Q: What surface does this nanobody cover on its target, a sortase from Bacteroidales?

The target sequence: MKIYHGSTEIIHTPTILETQRFLDFGKGFYTTTNYEQAQRWALIKQKRIGTNAEAIVNVYNFDEKMLESDIFRVKLYKYTDEAWLDFIVTNRRTIAPHDFDIVMGAVANDTLYQTLTLYETGILTKQETIVRLKAHILFDQLSFHTAEVLKHVKFEDSVNLVL

The starting nanobody: EVQLLESGGGLVQPGGSLRLSCAASGRTDRTDAMGWFRQAPGKGREFVATISLDNGKTYYGDSVKGRFTISRDNSKNTAYLQMNSLRAEDTAVYYCAAELGSYSTSRRESDMYYWGQGTQVTVSS

A: The site spans strand residues V74 to L76 of the target, the loops on either side, and a helix bearing E82, A83 and D86. Numbering runs sequentially along each chain, not by an antibody scheme. All structures and binding outcomes here are computed predictions, not measurements. The starting nanobody, our first baseline, has no reliably modelled position on the target.

Q: Is Y103W, in CDR3, bad news for binding?

A: No, it is good news: predicted binding improves. The nanobody now takes a defined position, with W103 against target E68 and a backbone-to-backbone hydrogen bond to target L76. The larger ring may help seat the loop, though there are no trustworthy tyrosine contacts to compare. This mutant becomes the baseline.

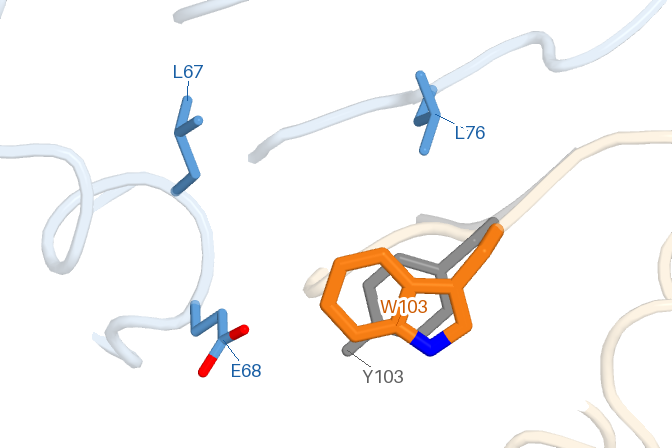
Y103W beside target L67, E68 and L76, with the old side chain gray, the new one orange and target residues blue. The close-ups each come from a single predicted structure, whose polar contacts are dashed; only those that persist from model to model count as bonds in the text.

Q: Suppose R30S/D32E/S104F is introduced. What happens to binding?

A: It probably weakens sharply, and no dependable complex emerges. In the baseline, CDR1 residues R30 and D32 form salt bridges with target D81 and K78 respectively, while S104 in CDR3 touches target K75. Removing a charge, lengthening an acid or adding a bulky ring could each disturb that fit.

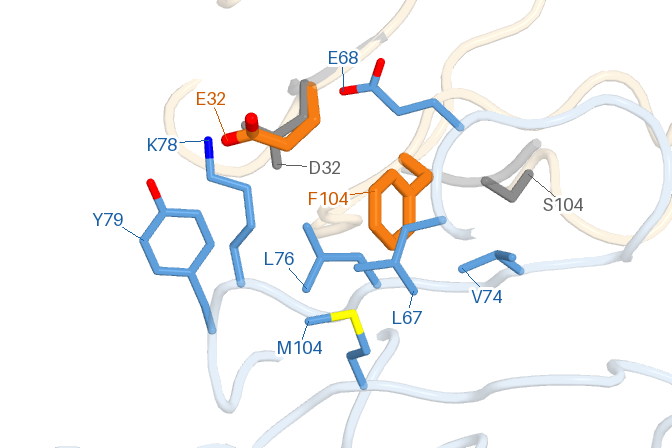
S104F and D32E on the baseline pose, near target V74, L76 and K78.

Q: Can L100D/S106Y/Y113W, all in CDR3, be regarded as beneficial?

A: No, it is predicted to be highly detrimental, leaving the binding mode uncertain. Baseline L100 and Y113 rest on target E82 and A83, Y113 hydrogen-bonds to target D86, and S106 to target R73. An aspartate facing that acidic helix may be repelled, but either new ring could also be responsible.

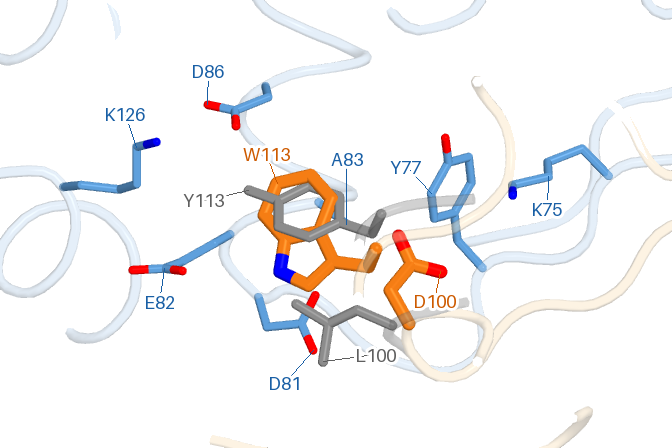
Y113W and L100D with target E82, A83, D86 and K126.

Q: Is R30N/R108F/D111A bad news?

A: No, it is very good news, a large predicted gain. In CDR3, R108 pairs with target D99 but sits near the positive target R73, whereas F108 lies against target R73 and F100. N30 keeps the contact with target Y79, shedding both a salt bridge to target D81 and a like-charge approach to target K134. A111 loses D111's backbone hydrogen bond to target K75 and only grazes the surface.

The nanobody also shifts. W103 settles on target L76 and K78, S102 trades target K75 and Y77 for a hydrogen bond to the target's L76 backbone, and D54 loses its salt bridge to target K78. Less repulsion and better nonpolar packing plausibly outweigh the losses. All three substitutions enter the baseline.

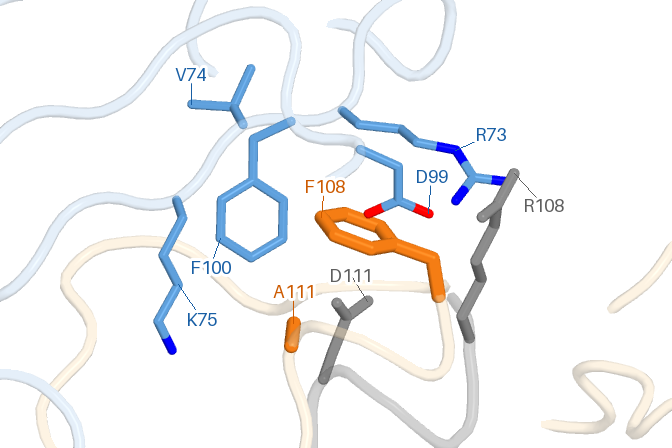
R108F and D111A with target R73, K75, D99 and F100.

Q: What happens if N30S is introduced?

A: Binding probably weakens. N30 leans on target Y79, while serine makes no lasting contact, perhaps because it is too short. A111 picks up a backbone hydrogen bond to target K75, apparently without compensating. N30 stays.

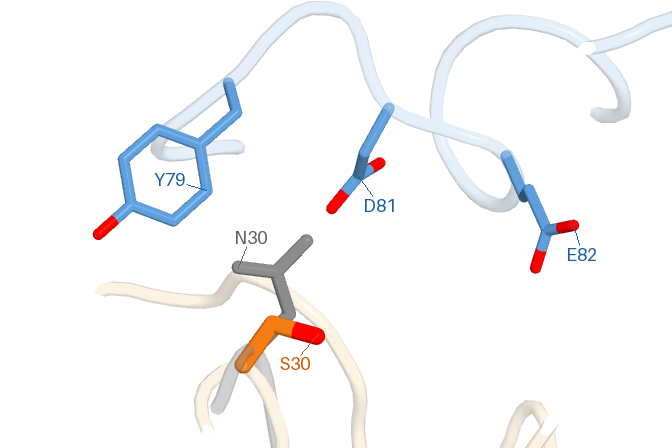
N30S with target Y79, D81 and E82.

Q: Does S110I/A111L/Y113G benefit engagement of the target?

A: No, it is computed to be very harmful, with no credible placement. Isoleucine cannot make S110's side-chain hydrogen bond to target D99. Glycine removes the Y113 side chain, which covers the helix and hydrogen-bonds to target D86 and K126. Leucine adds bulk where A111 hardly meets the target. Their shares of the damage are unresolved.

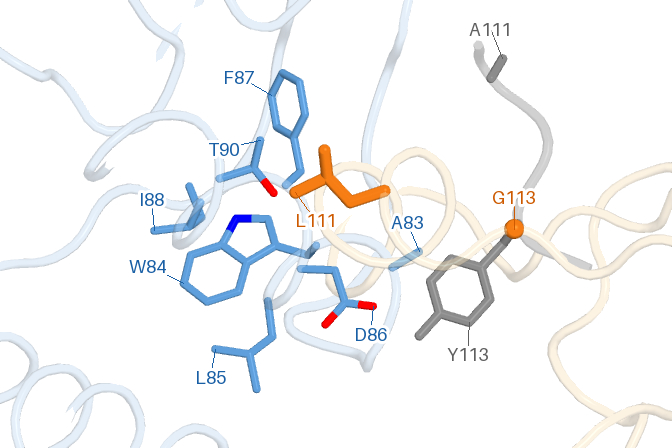
Y113G and A111L on the baseline pose, near target A83, D86 and F87.

Q: Is Y114K bad news for binding?

A: Yes, very bad: predicted binding falls steeply and the complex becomes uncertain. Y114, at the end of CDR3, hydrogen-bonds to target E82. Lysine might seem a natural partner for that acid, so the result suggests that tyrosine's rigid shape matters more than a complementary charge. The contact alone does not explain so large a loss.

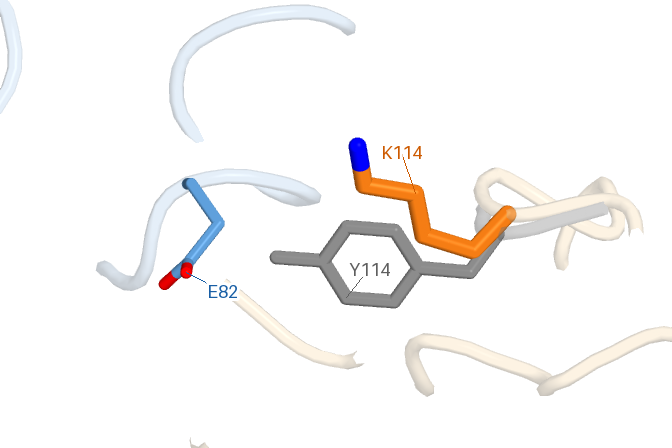
Y114K on the baseline pose, beside target E82.

Q: Suppose the nanobody carries L100V/S102T/F108W. How does it fare?

A: It probably binds far more weakly, with no settled orientation. Baseline L100 touches target E82 and A83, S102 bonds to the backbone of target L76, and F108 meets target R73 and F100. Each substitution keeps similar chemistry but alters shape, which suggests a close fit at one or more of these positions.

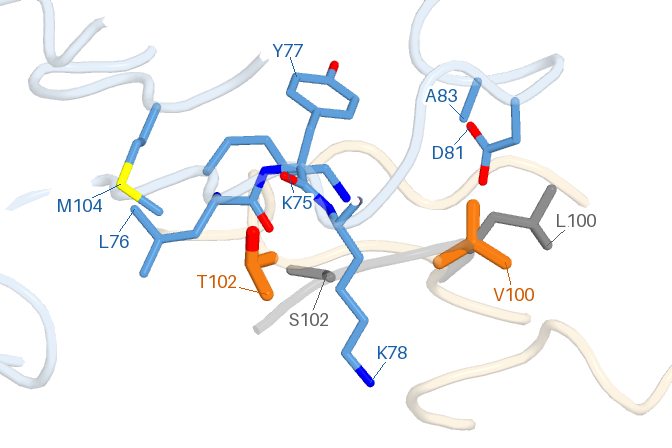
L100V and S102T on the baseline pose, near target L76, K78 and A83.

Q: Can Y113M be considered beneficial?

A: No, it is predicted to be strongly detrimental, and the nanobody cannot be placed reliably. Methionine is hydrophobic, but lacks both the ring that lies on target E82, A83 and D86 and the hydroxyl that reaches target D86 and K126. This single substitution points to Y113 as important, without separating those roles.

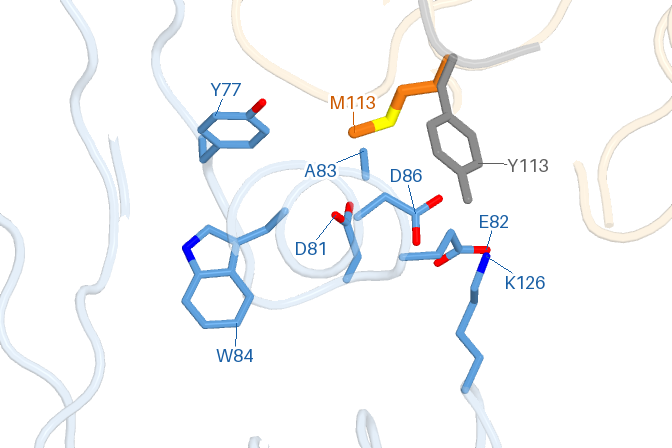
Y113M on the baseline pose, near target E82, A83, D86 and K126.

Q: Is the reversion F108R bad news?

A: Yes, modelled binding is far worse, with no well-defined complex. Arginine replaces the ring lying on target R73 and F100, and presumably brings back the repulsion from R73. With N30 and A111 unchanged, this supports F108 as a major contributor to the baseline.

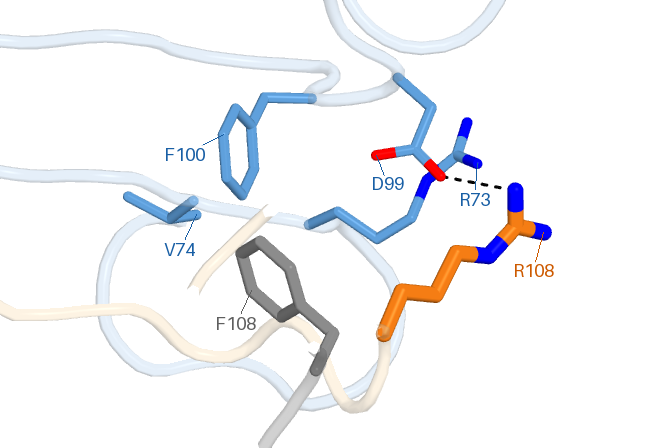
F108R with target R73, V74, D99 and F100.

Q: What would S104G/F108L/Y113L do to binding?

A: It would probably weaken it greatly, and no convincing arrangement appears. Baseline S104 hydrogen-bonds to the backbone of target V74 and touches target L76. Glycine removes that side chain and may loosen the loop, while the leucines replace aromatic rings at the interface. Hydrophobicity alone may be insufficient there, though the effects are entangled.

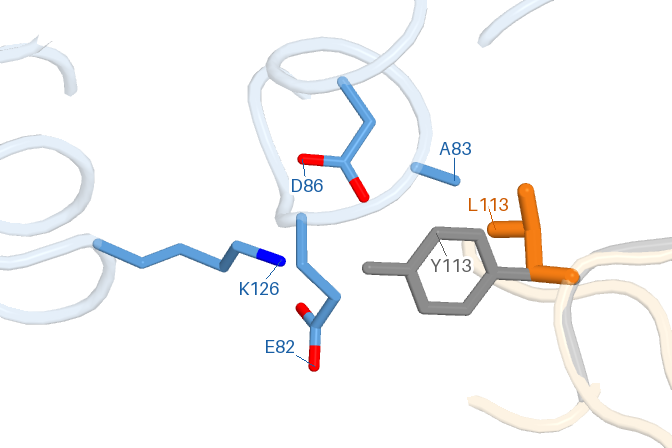
Y113L on the baseline pose, near target E82, A83, D86 and K126.

Q: Is E99L/L100F/G101E beneficial for engaging the target?

A: No, it is expected to be very detrimental, leaving the nanobody's position unresolved. In this part of CDR3, E99 forms a salt bridge with target K75, L100 meets the helix, and G101 pairs backbone to backbone with target K78. The mutant removes the bridging charge and may crowd that close approach.

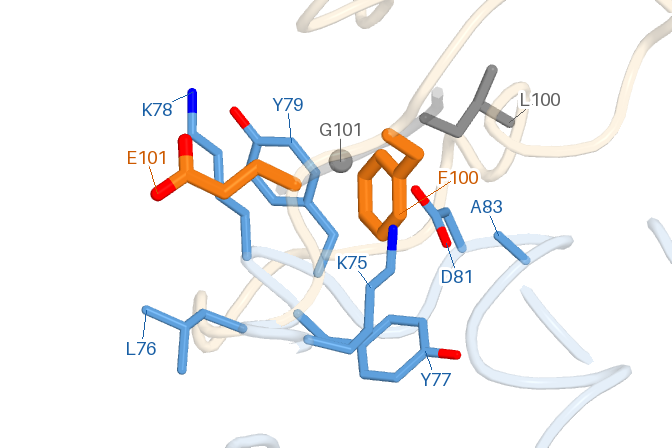
G101E and L100F on the baseline pose, near target K75, K78 and A83.

Q: Is S104I bad news for the nanobody?

A: No, it is good news, with better predicted binding. Serine's hydrogen bond to the backbone of target V74 goes, but isoleucine nestles against both V74 and L76 of the target. A branched hydrocarbon seems to suit this nonpolar patch better than a hydroxyl. I104 joins the baseline.

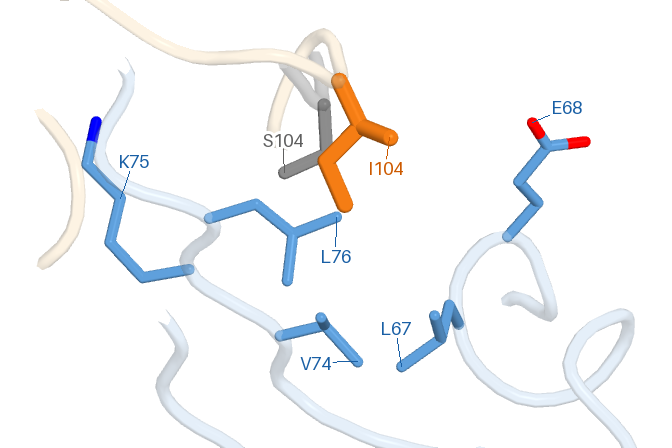
S104I with target V74, K75 and L76.

Q: Suppose N30R/W103Y/A111S is introduced. What follows?

A: Binding probably weakens a great deal, although the complex remains defined. R30 regains its salt bridge to target D81, along with its proximity to the positive target K134. Y103 keeps the backbone bond and packing of W103 and adds target Y77 and M104. S111 makes a backbone hydrogen bond to target K75 and touches target F100, and R107 pairs with target D70.

Against that, binder L100 loses its backbone hydrogen bond to target K75, and F108 loses contact with target F100. Those losses and the returning repulsion may dominate, but the contacts do not settle it. Added contacts need not mean a better design.

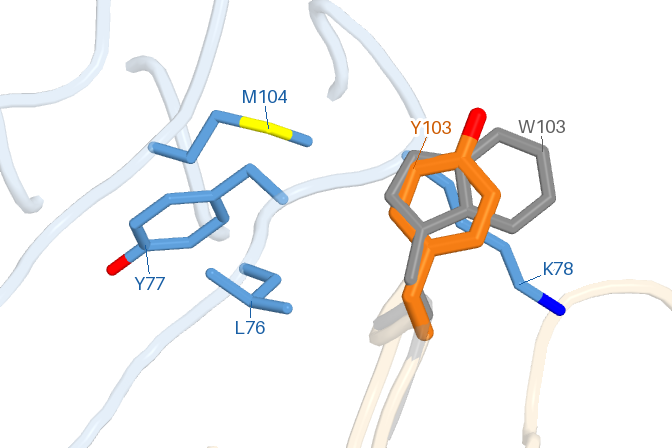
W103Y with target L76, Y77, K78 and M104.

Q: Can W103Y/A111L/Y114G be regarded as helpful?

A: No, the prediction is a severe loss, without a trustworthy binding mode. The mutant shrinks the ring on target L76 and K78, enlarges a residue that only brushes target K75 and F100, and removes the hydrogen bond to target E82. The earlier single substitutions make positions 103 and 114 plausible causes.

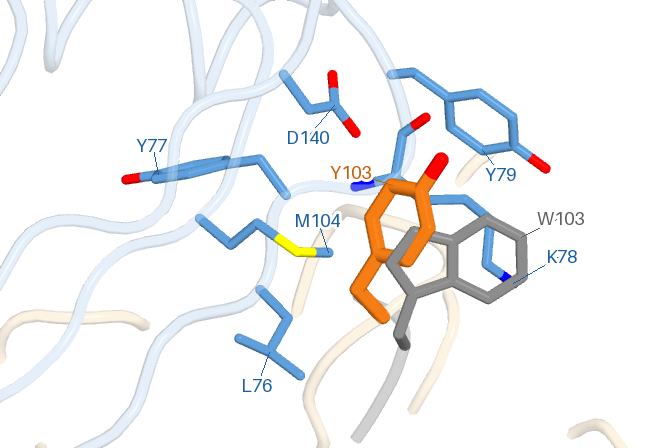
W103Y on the baseline pose, near target L76, Y77 and K78.

Q: Is D32L/L100A/Y113F bad news?

A: Yes, computed binding is much poorer, and the placement is again unreliable. D32L removes the salt bridge to target K78, L100A trims the side chain resting on target E82 and A83, and Y113F deletes the hydroxyl serving target D86 and K126. With all three changed, the hydroxyl cannot be singled out.

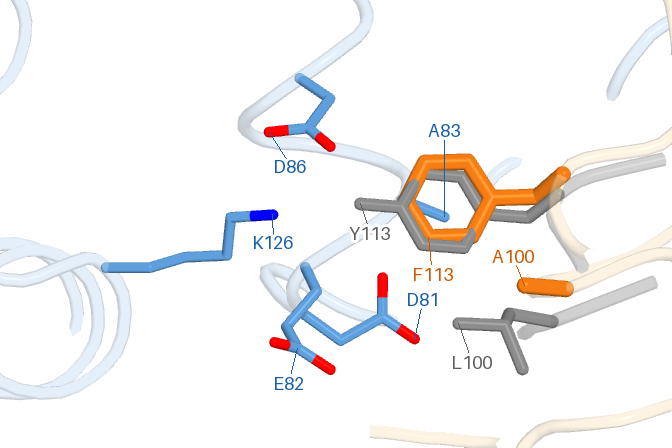
Y113F and L100A with target E82, A83, D86 and K126.

Q: Which design comes out best overall?

A: The one carrying R30N/Y103W/S104I/R108F/D111A. It has a confidently modelled interface and is predicted to bind far better than the starting nanobody.

Its sequence: EVQLLESGGGLVQPGGSLRLSCAASGRTDNTDAMGWFRQAPGKGREFVATISLDNGKTYYGDSVKGRFTISRDNSKNTAYLQMNSLRAEDTAVYYCAAELGSWITSRFESAMYYWGQGTQVTVSS

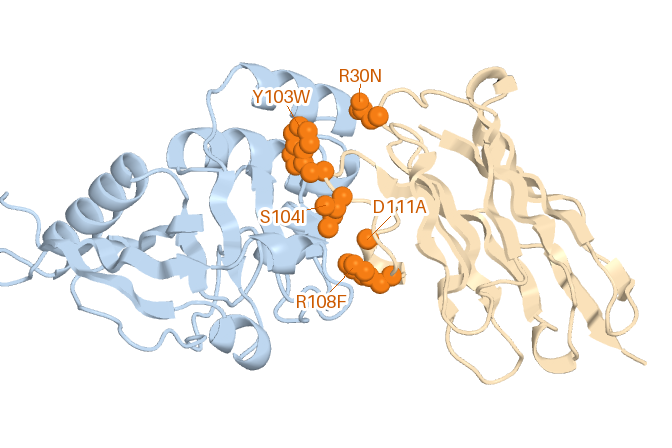
The whole final complex, with the target pale blue, the nanobody pale orange and the side chains of R30N/Y103W/S104I/R108F/D111A as orange spheres.

Q: What does this target want from a binder?

A: The predictions favor a CDR3 that hydrogen-bonds along target K75 to K78 through binder residues 100 to 103, with well-fitted side chains around it. Single substitutions support tryptophan at 103 on target L76 and K78, isoleucine at 104 on target V74 and L76, and phenylalanine at 108 on target R73, V74 and F100. They also support tyrosines at 113 and 114 against the acidic helix, and asparagine over serine at 30 beside target Y79.

Evidence for the rest comes only from combined substitutions. It favors keeping the acids D32 and E99 opposite target K78 and K75, L100 on the helix, and the small residues G101, S102, S110 and A111. The predictions argue against placing arginine near target R73, and possibly near target K134, even when a salt bridge is on offer. They also disfavor swapping the interface rings for flexible chains or crowding the stretch where the backbones meet.